# Mutating a nanobody against the phosphatase YihX

The target is alpha-D-glucose-1-phosphate phosphatase YihX: MKAVVFDIGNVLIRWDPYLAWLDDLGSRSAVTEFLTRVEFFDRNLRADGGETFADLAAELDNAEDQRRLSAYVERYAATVPDKIEGTWQLLYRLKEQGRQVHAITNWSAETWPVGVGTHPELGEVFDVTVVSGQEKLLKPQPEIFHRLCERAGLTPQDCIFVDDTLKNVEGARAVGMDAIHFTTPQAFEAALNERDLL

Starting nanobody, numbered sequentially rather than by an antibody scheme: QVQLQESGGGLVQAGGSLRLSCAASGRNLSDYAIAWFRQTPGKEREFVAAIIPEDDRTLYADSVKGRLTISRGNAKNTVSLQMNVLKPDDTAVYYCAALDSSEGHNRLYWGQGTQVTVSS

The two are predicted to dock like this:
């Protein structure tokens, strides 16, 4: 019986980092300017790899930008407002069949507990959850996929991986997993049906 | 396996205070992210406050900021929730939860809950 391995961000939980600063900065345009100036997405990937937001903010020249970036952890709950309900329904159907479900997520070790506090299902539904910031490994590195398999007692061939980021899908395939590029819950359902998993 | 027990609930007048405690057995709470949730009948559990293990950073729901304070109790493997200026809307069962990140499980463990009732 194949195990299904989920990405979390923009597969199960919508992530909109703009919401961390929208009230403070007044508009999405102002938030765009801030995120661009501080290279937020590149820095966030480093946080997903294990760096702290305090250390990342300390690299900035502007003190207000430092304070604003370092406050991201405090504001993180606002950035994950919604479950993607269609995907959750499919996850529960897979579990009801007795199938293992696991997660591999690129997520900072600082903000992961905030995400679980906001959506406690994230601490309840997975048999194994690999969090990149805890492991200091990132998708699509082969090592993170092997880490999941080692902890779950599986081989890559036992796994079907689903992720909205094509490079991560390709990384899973490169280590021998089947993988699905997530676009919508409906497309994911169709891909599961094609594999006779529903 | 961590086991959690809440205490300190009860009946209190609006404007009053209570101190909830979450005690653990089996594991040291200083290594866990600890959160308080509350639930009223017919509603989903609502996040209240959390304390994060690396730097003991605290987080609060907007509805409770400035009135509730989460802290670690050093002596007895406990986490406390100090609740001030209580309102009838704070009436709920309060749950302690611990996020176990050890061994890659990333699993929440829940206590049994303690009732807080705020009378007008």
């Amino acid at each position: 019986m194949k195990a299904v391995v989920f990405d979390i961000g923009n597969v199960l939980i919508r992530w909109d980092p703009y919401l961390a600063w929208l009230d403070d900065l007044g508009s999405r345009s102002a938030v765009t300017e801030f995120l661009t100036r501080v290279e937020f997405f590149d820095r966030n990937l480093r946080a997903d790899g294990g760096e702290t937001f305090a250390d990342l903010a300390a690299e900035l020249d502007n003190a207000e930008d430092q304070r604003r970036l370092s406050a991201y952890v405090e504001r993180y709950a606002a950035t994950v407002p919604d479950k993607i309900e269609g995907t959750w329904q499919l996850l529960y159907r897979l579990k009801e069949q007795g199938r293992q479900v696991h997660a591999i997520t690129n997520w900072s070790a600082e903000t992961w507990p905030v995400g679980v506090g906001t959506h406690p299902e994230l601490g309840e539904v997975f048999d194994v959850t690999v969090v990149s910031g805890q492991e200091k490994l990132l998708k699509p590195q082969p090592e993170i996929f092997h880490r999941l398999c080692e902890r779950a007692g599986l081989t890559p061939q036992d796994c079907i991986f689903v992720d909205d980021t094509l490079k991560n899908v390709e990384g899973a395939r490169a280590v021998g997993m089947d993988a699905i590029h997530f676009t919508t819950p409906q497309a994911f359902e169709a891909a599961l049906n094609e594999r006779d998993l529903l | 396996q961590v086991q959690l027990q809440e205490s300190g609930g009860g009946l209190v007048q609006a404007g009053g205070s209570l101190r909830l405690s979450c005690a653990a057995s089996g594991r040291n709470l200083s290594d866990y992210a600890i959160a308080w949730f509350r639930q009223t009948p017919g509603k989903e559990r609502e996040f209240v406050a959390a304390i994060i293990p690396e730097d003991d950073r605290t987080l609060y729901a907007d509805s409770v900021k400035g009135r509730l304070t989460i802290s670690r109790g050093n002596a007895k493997n406990t986490v406390s929730l100090q609740m001030n200026v209580l309102k009838p809307d704070d009436t709920a069962v309060y749950y302690c939860a611990a996020l176990d990140s050890s061994e890659g499980h990333n699993r929440l463990y829940w206590g049994q809950g303690t009732q807080v009732t705020v009378s007008s």

All structures and binding outcomes here are computed predictions, not measurements.

## S101A and L108S

In the binder's CDR3, S101 hydrogen-bonds to target Q134, while L108 rests against target V116, P120 and G123 and shares a backbone hydrogen bond with G123. For predicted binding, S101A with L108S is very harmful. No reliable complex emerges. Losing leucine's hydrophobic bulk is a plausible cause, though the two effects cannot be separated.

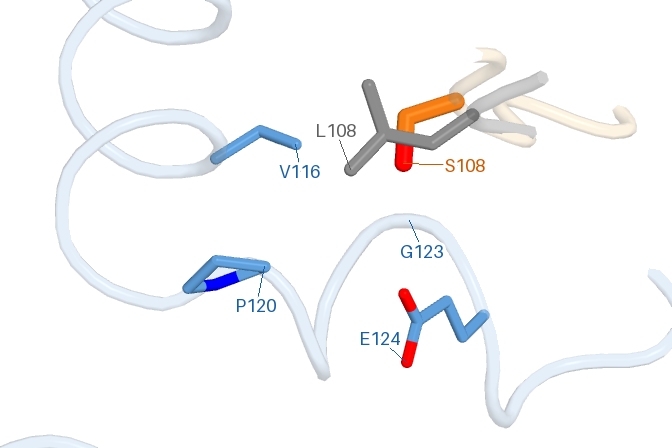
L108S, with the old side chain gray, the new one orange, and target V116, P120, G123 and E124 blue. Dashes in these pictures mark polar contacts in a single prediction; the description keeps to bonds found in a majority of the models.

## G104P

G104, also in CDR3, makes a backbone-to-backbone hydrogen bond with target T129. Modelled with the target, the G104P mutant looks like a far weaker binder. It finds no convincing placement, perhaps because proline restricts the shapes the loop can take.

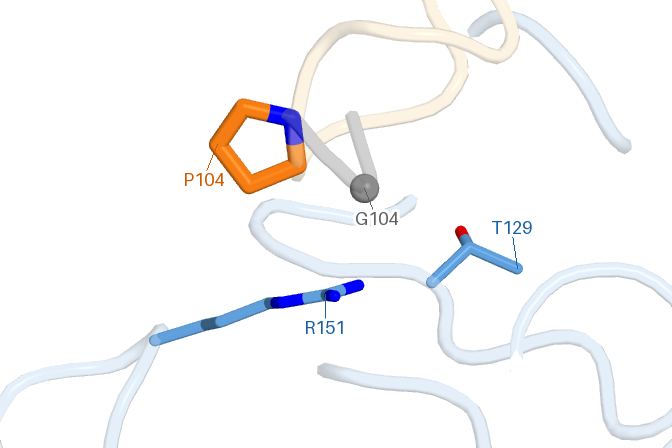
G104P beside target T129 and R151.

## S101L and N106H

Binder S101 and N106 both hydrogen-bond to target Q134. N106 also lies against target W112 and T129, bonding to the former and to the latter's backbone. The model suggests that S101L with N106H leaves affinity much lower than before. The binding mode is uncertain, but histidine's ring may not fit where asparagine's compact amide does.

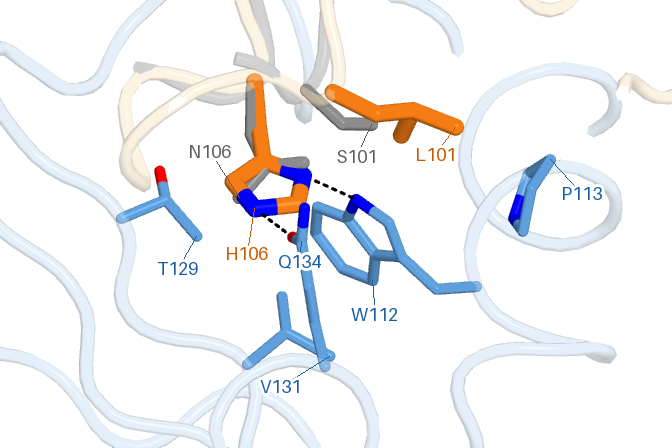
N106H and S101L with target W112, P113, T129 and Q134.

## S101A and N106H

This mutant alters the same two partners of target Q134, now with alanine at 101. The pair is predicted to yield a much looser binder, again without a trustworthy structure. Suspicion falls on the shared N106H, although it is not tested alone. The starting nanobody remains the working design.

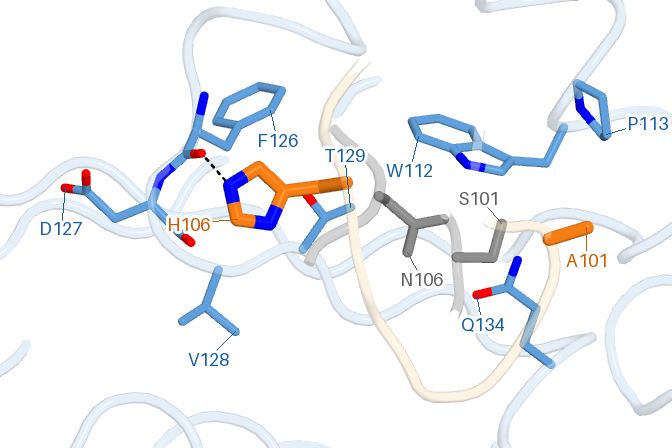
N106H and S101A with target W112, P113, T129 and Q134.

## R57M and R107K

R57 in CDR2 touches target V73 and forms a salt bridge with target E110. R107 in CDR3 hydrogen-bonds to the target backbone at E124 and F126. Per the model, binding moves upward after R57M and R107K, and both enter the working design.

M57 keeps the V73 contact without the salt bridge, and K107 keeps the bond to F126. Methionine may suit the nonpolar valine better, but either mutation could account for the gain.

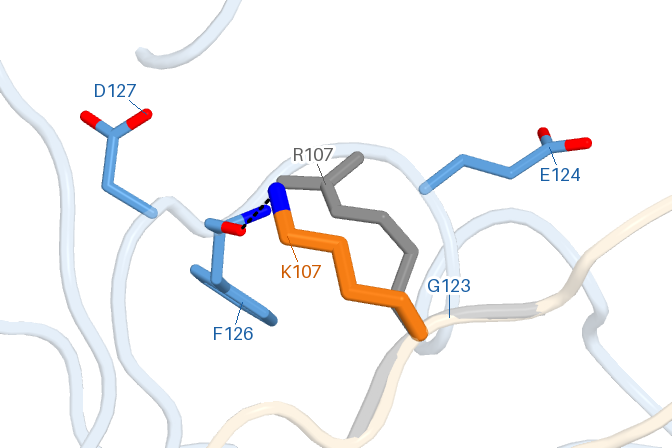
R107K near target G123, E124, F126 and D127.

## G104P on the M57/K107 background

In the new working design, G104 still bonds to the backbone of target T129. Against that design, the G104P mutant is predicted to be much the weaker binder.

P104 meets target R151 instead, and binder S101 loses its bond to target Q134, although binder M57 gains contact with target E74. Proline, with its rigid ring and no backbone NH, probably distorts the loop.

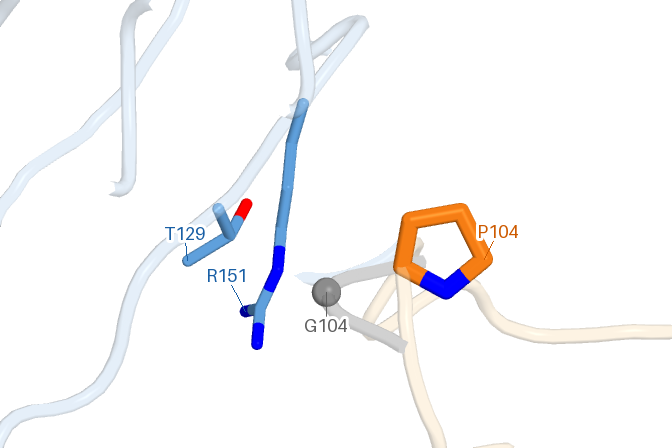
G104P with target T129 and R151.

## I52D and G104E

I52 in CDR2 sits against target P113, and binder G104 bonds to target T129. Making both acidic is severely detrimental to computed binding.

The nanobody docks differently: D52 forms a salt bridge with target R28 and a backbone hydrogen bond with target S29, while E104 only grazes target D164. A charge may be unwelcome beside nonpolar P113, though G104E could also contribute. A new salt bridge is evidently no guarantee of progress.

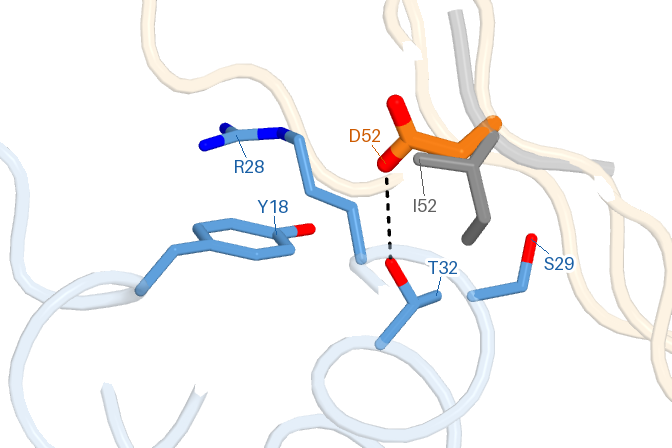
I52D near target Y18, R28, S29 and T32, with the old binder laid onto the new pose.

## L108M

Binder L108 covers target V116, P120 and G123. In the modelled complex, the L108M mutant appears to bind far more weakly.

M108 retains V116 and G123, including the backbone bond, but loses P120. Binder E54 also ends up near the like-charged target E110. The site seems to need leucine's branched shape as well as its hydrophobicity.

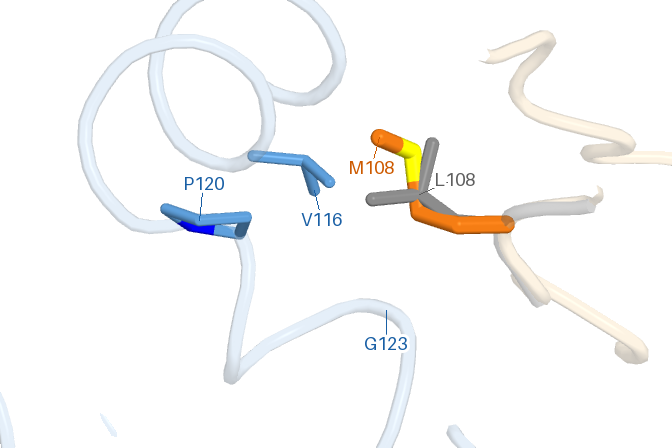
L108M against target V116, P120 and G123.

## S101L

Binder S101, which hydrogen-bonds to target Q134, now changes alone. The model indicates that S101L leaves affinity higher than before, so it is carried forward.

L101 gives up the bond and leans on target P113, and an unfavorable pairing of binder E44 with target E121 disappears. Covering the proline ring is probably worth more than a polar bond that water can replace. The result also points to N106H as the problem in the earlier S101L/N106H mutant.

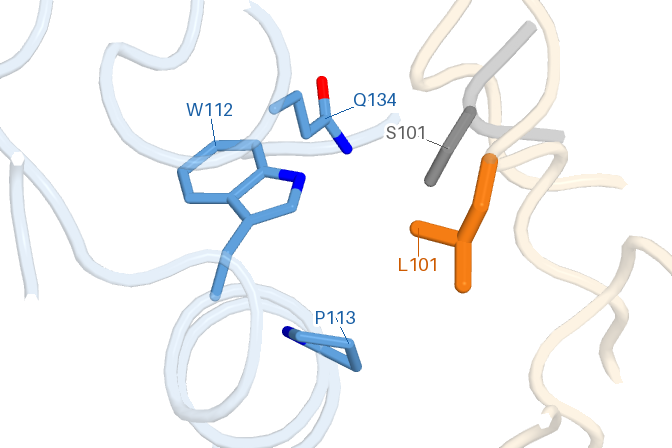
S101L with target W112, P113 and Q134.

## I52F and M57I

In CDR2, I52 contacts target P113 and M57 contacts target V73. Applied together, I52F and M57I are expected to give a far looser binder.

F52 reaches target P113 and V114, but I57 makes no lasting contact. Shorter, beta-branched isoleucine may be unable to span the gap to V73, though neither mutation is isolated here.

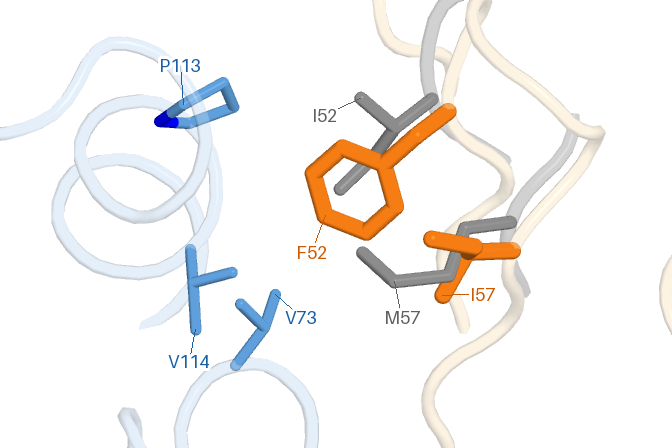
I52F and M57I with target V73, P113 and V114.

## M57W, L99K and K107R

Binder M57 touches target V73, L99 in CDR3 lies on target P113 and V116, and binder K107 now bonds to the target backbone at F126 and D127. Computed binding falls steeply after these three mutations.

No dependable complex is found. L99K is a likely culprit because it puts a charge on a hydrophobic patch, and tryptophan may be too bulky at 57. Arginine at 107 is less suspect, since the starting design accommodates it.

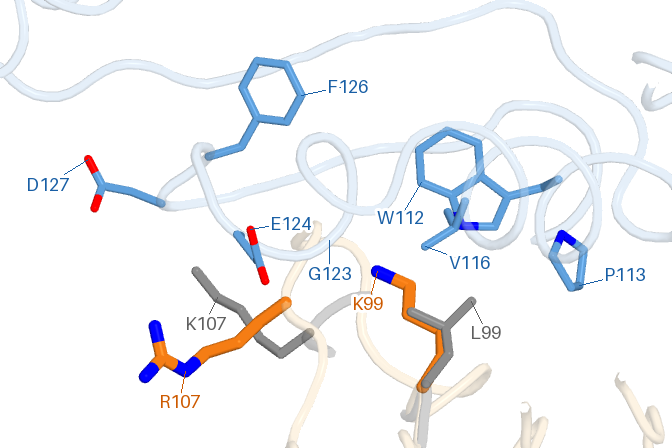
L99K and K107R laid onto the earlier design's pose, with target P113, V116, E124, F126 and D127.

## A33M, L99M and G104Y

A33 in CDR1 just brushes target P113, and binder L99 contacts target P113 and V116. Binder G104 by now only skims target T129, Q134, E135 and R151. Versus the working design, this mutant is predicted to be about equally good, and it is not kept.

Both new methionines contact P113 and V116. Y104 lies against Q134 and R151 and bonds to the Q134 backbone. Elsewhere, binder M57 replaces L59 on target E74, and binder W110 settles against target E124. The contacts do not explain why nothing is gained, but glycine appears replaceable at 104 in this combination.

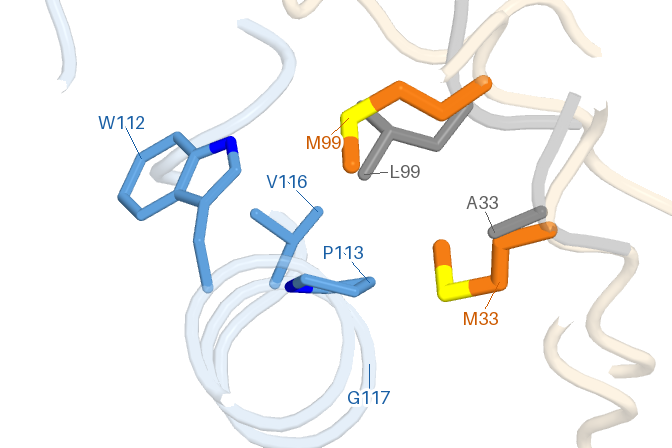
L99M and A33M with target W112, P113, V116 and G117.

## G104P on the L101 background

Binder G104 has only glancing contacts here, with no hydrogen bond to target T129 left to lose. G104P is highly damaging to predicted binding.

P104 again meets target R151, and binder E44 returns to the vicinity of target E121. Since tyrosine is tolerated in the previous mutant, backbone restriction seems a better explanation than size or a lost bond.

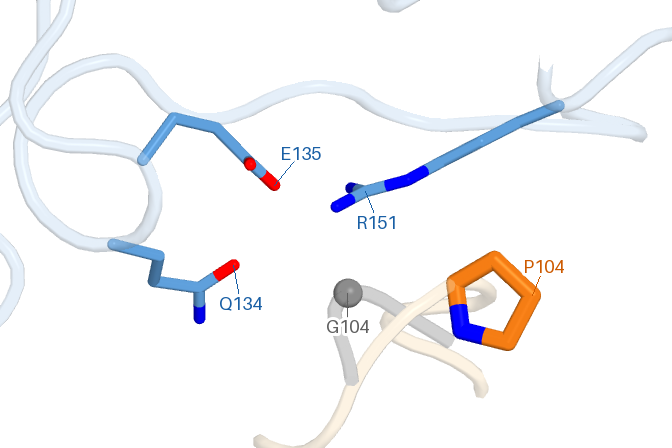
G104P near target Q134, E135 and R151.

## M57I and G104P

Binder M57 rests on target V73, while G104 lightly touches the target around Q134 and R151. Modelled in complex, the double mutant seems a much weaker binder.

I57 loses its hold on V73, and P104 sits against R151. Proline alone is enough for a large drop, so this says little about the separate cost of M57I.

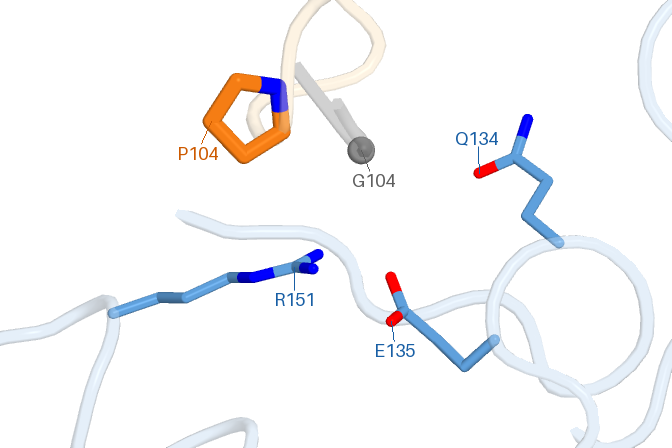
G104P alongside target Q134, E135 and R151.

## A33F, I34V and I52F

In CDR1, A33 scarcely reaches target P113 and I34 has no stable target contact. Binder I52 lies against P113. The model suggests that A33F, I34V and I52F together raise affinity, and all three join the working design.

F33 now covers P113, F52 contacts target V73 and V114, and V34 stays out of the interface. Binder R45 gains contact with target P120, and binder M57 with target E74. The two rings plausibly fill out the hydrophobic surface, though no single mutation can take the credit. I52F's presence here also casts more suspicion on M57I in their earlier pairing.

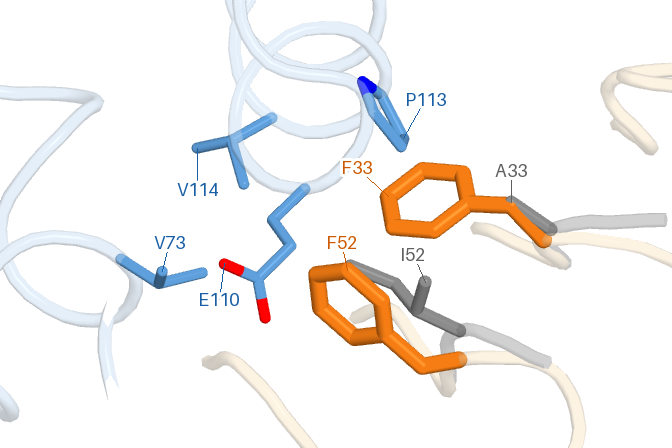
I52F and A33F with target V73, E110, P113 and V114.

## What this target wants from a binder

The best design carries A33F, I34V, I52F, R57M, S101L and R107K. It has a confidently modelled interface and is predicted to bind far better than the starting nanobody.

Final sequence: QVQLQESGGGLVQAGGSLRLSCAASGRNLSDYFVAWFRQTPGKEREFVAAIFPEDDMTLYADSVKGRLTISRGNAKNTVSLQMNVLKPDDTAVYYCAALDLSEGHNKLYWGQGTQVTVSS

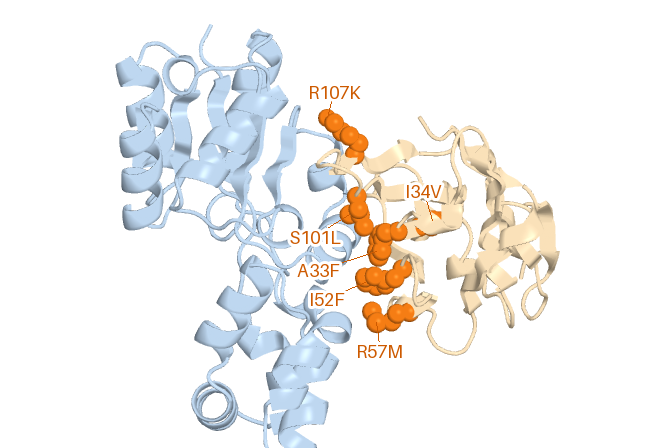
The final complex, with the target pale blue, the binder pale orange, and side chains that differ from the start as orange spheres.

The predictions favor hydrophobic coverage of the target's helical surface from P113 to P120. Binder F33, L99 and L101 gather around P113, F52 and L59 cover V114, and L108 spans V116 and P120, supported by framework F37, R45, F47 and W110. At binder position 57, long, flexible methionine reaches target V73 and E74.

They also favor keeping the polar anchors: asparagine at 106 for target W112, T129 and Q134, a basic residue at 107 for the target backbone around F126, and binder R45 and W110 for target E124.

The clearest things to avoid are proline at 104 and replacing leucine at 108, even with methionine. Combined mutations argue, less directly, against histidine at 106, isoleucine at 57, and charges at 52 or 99.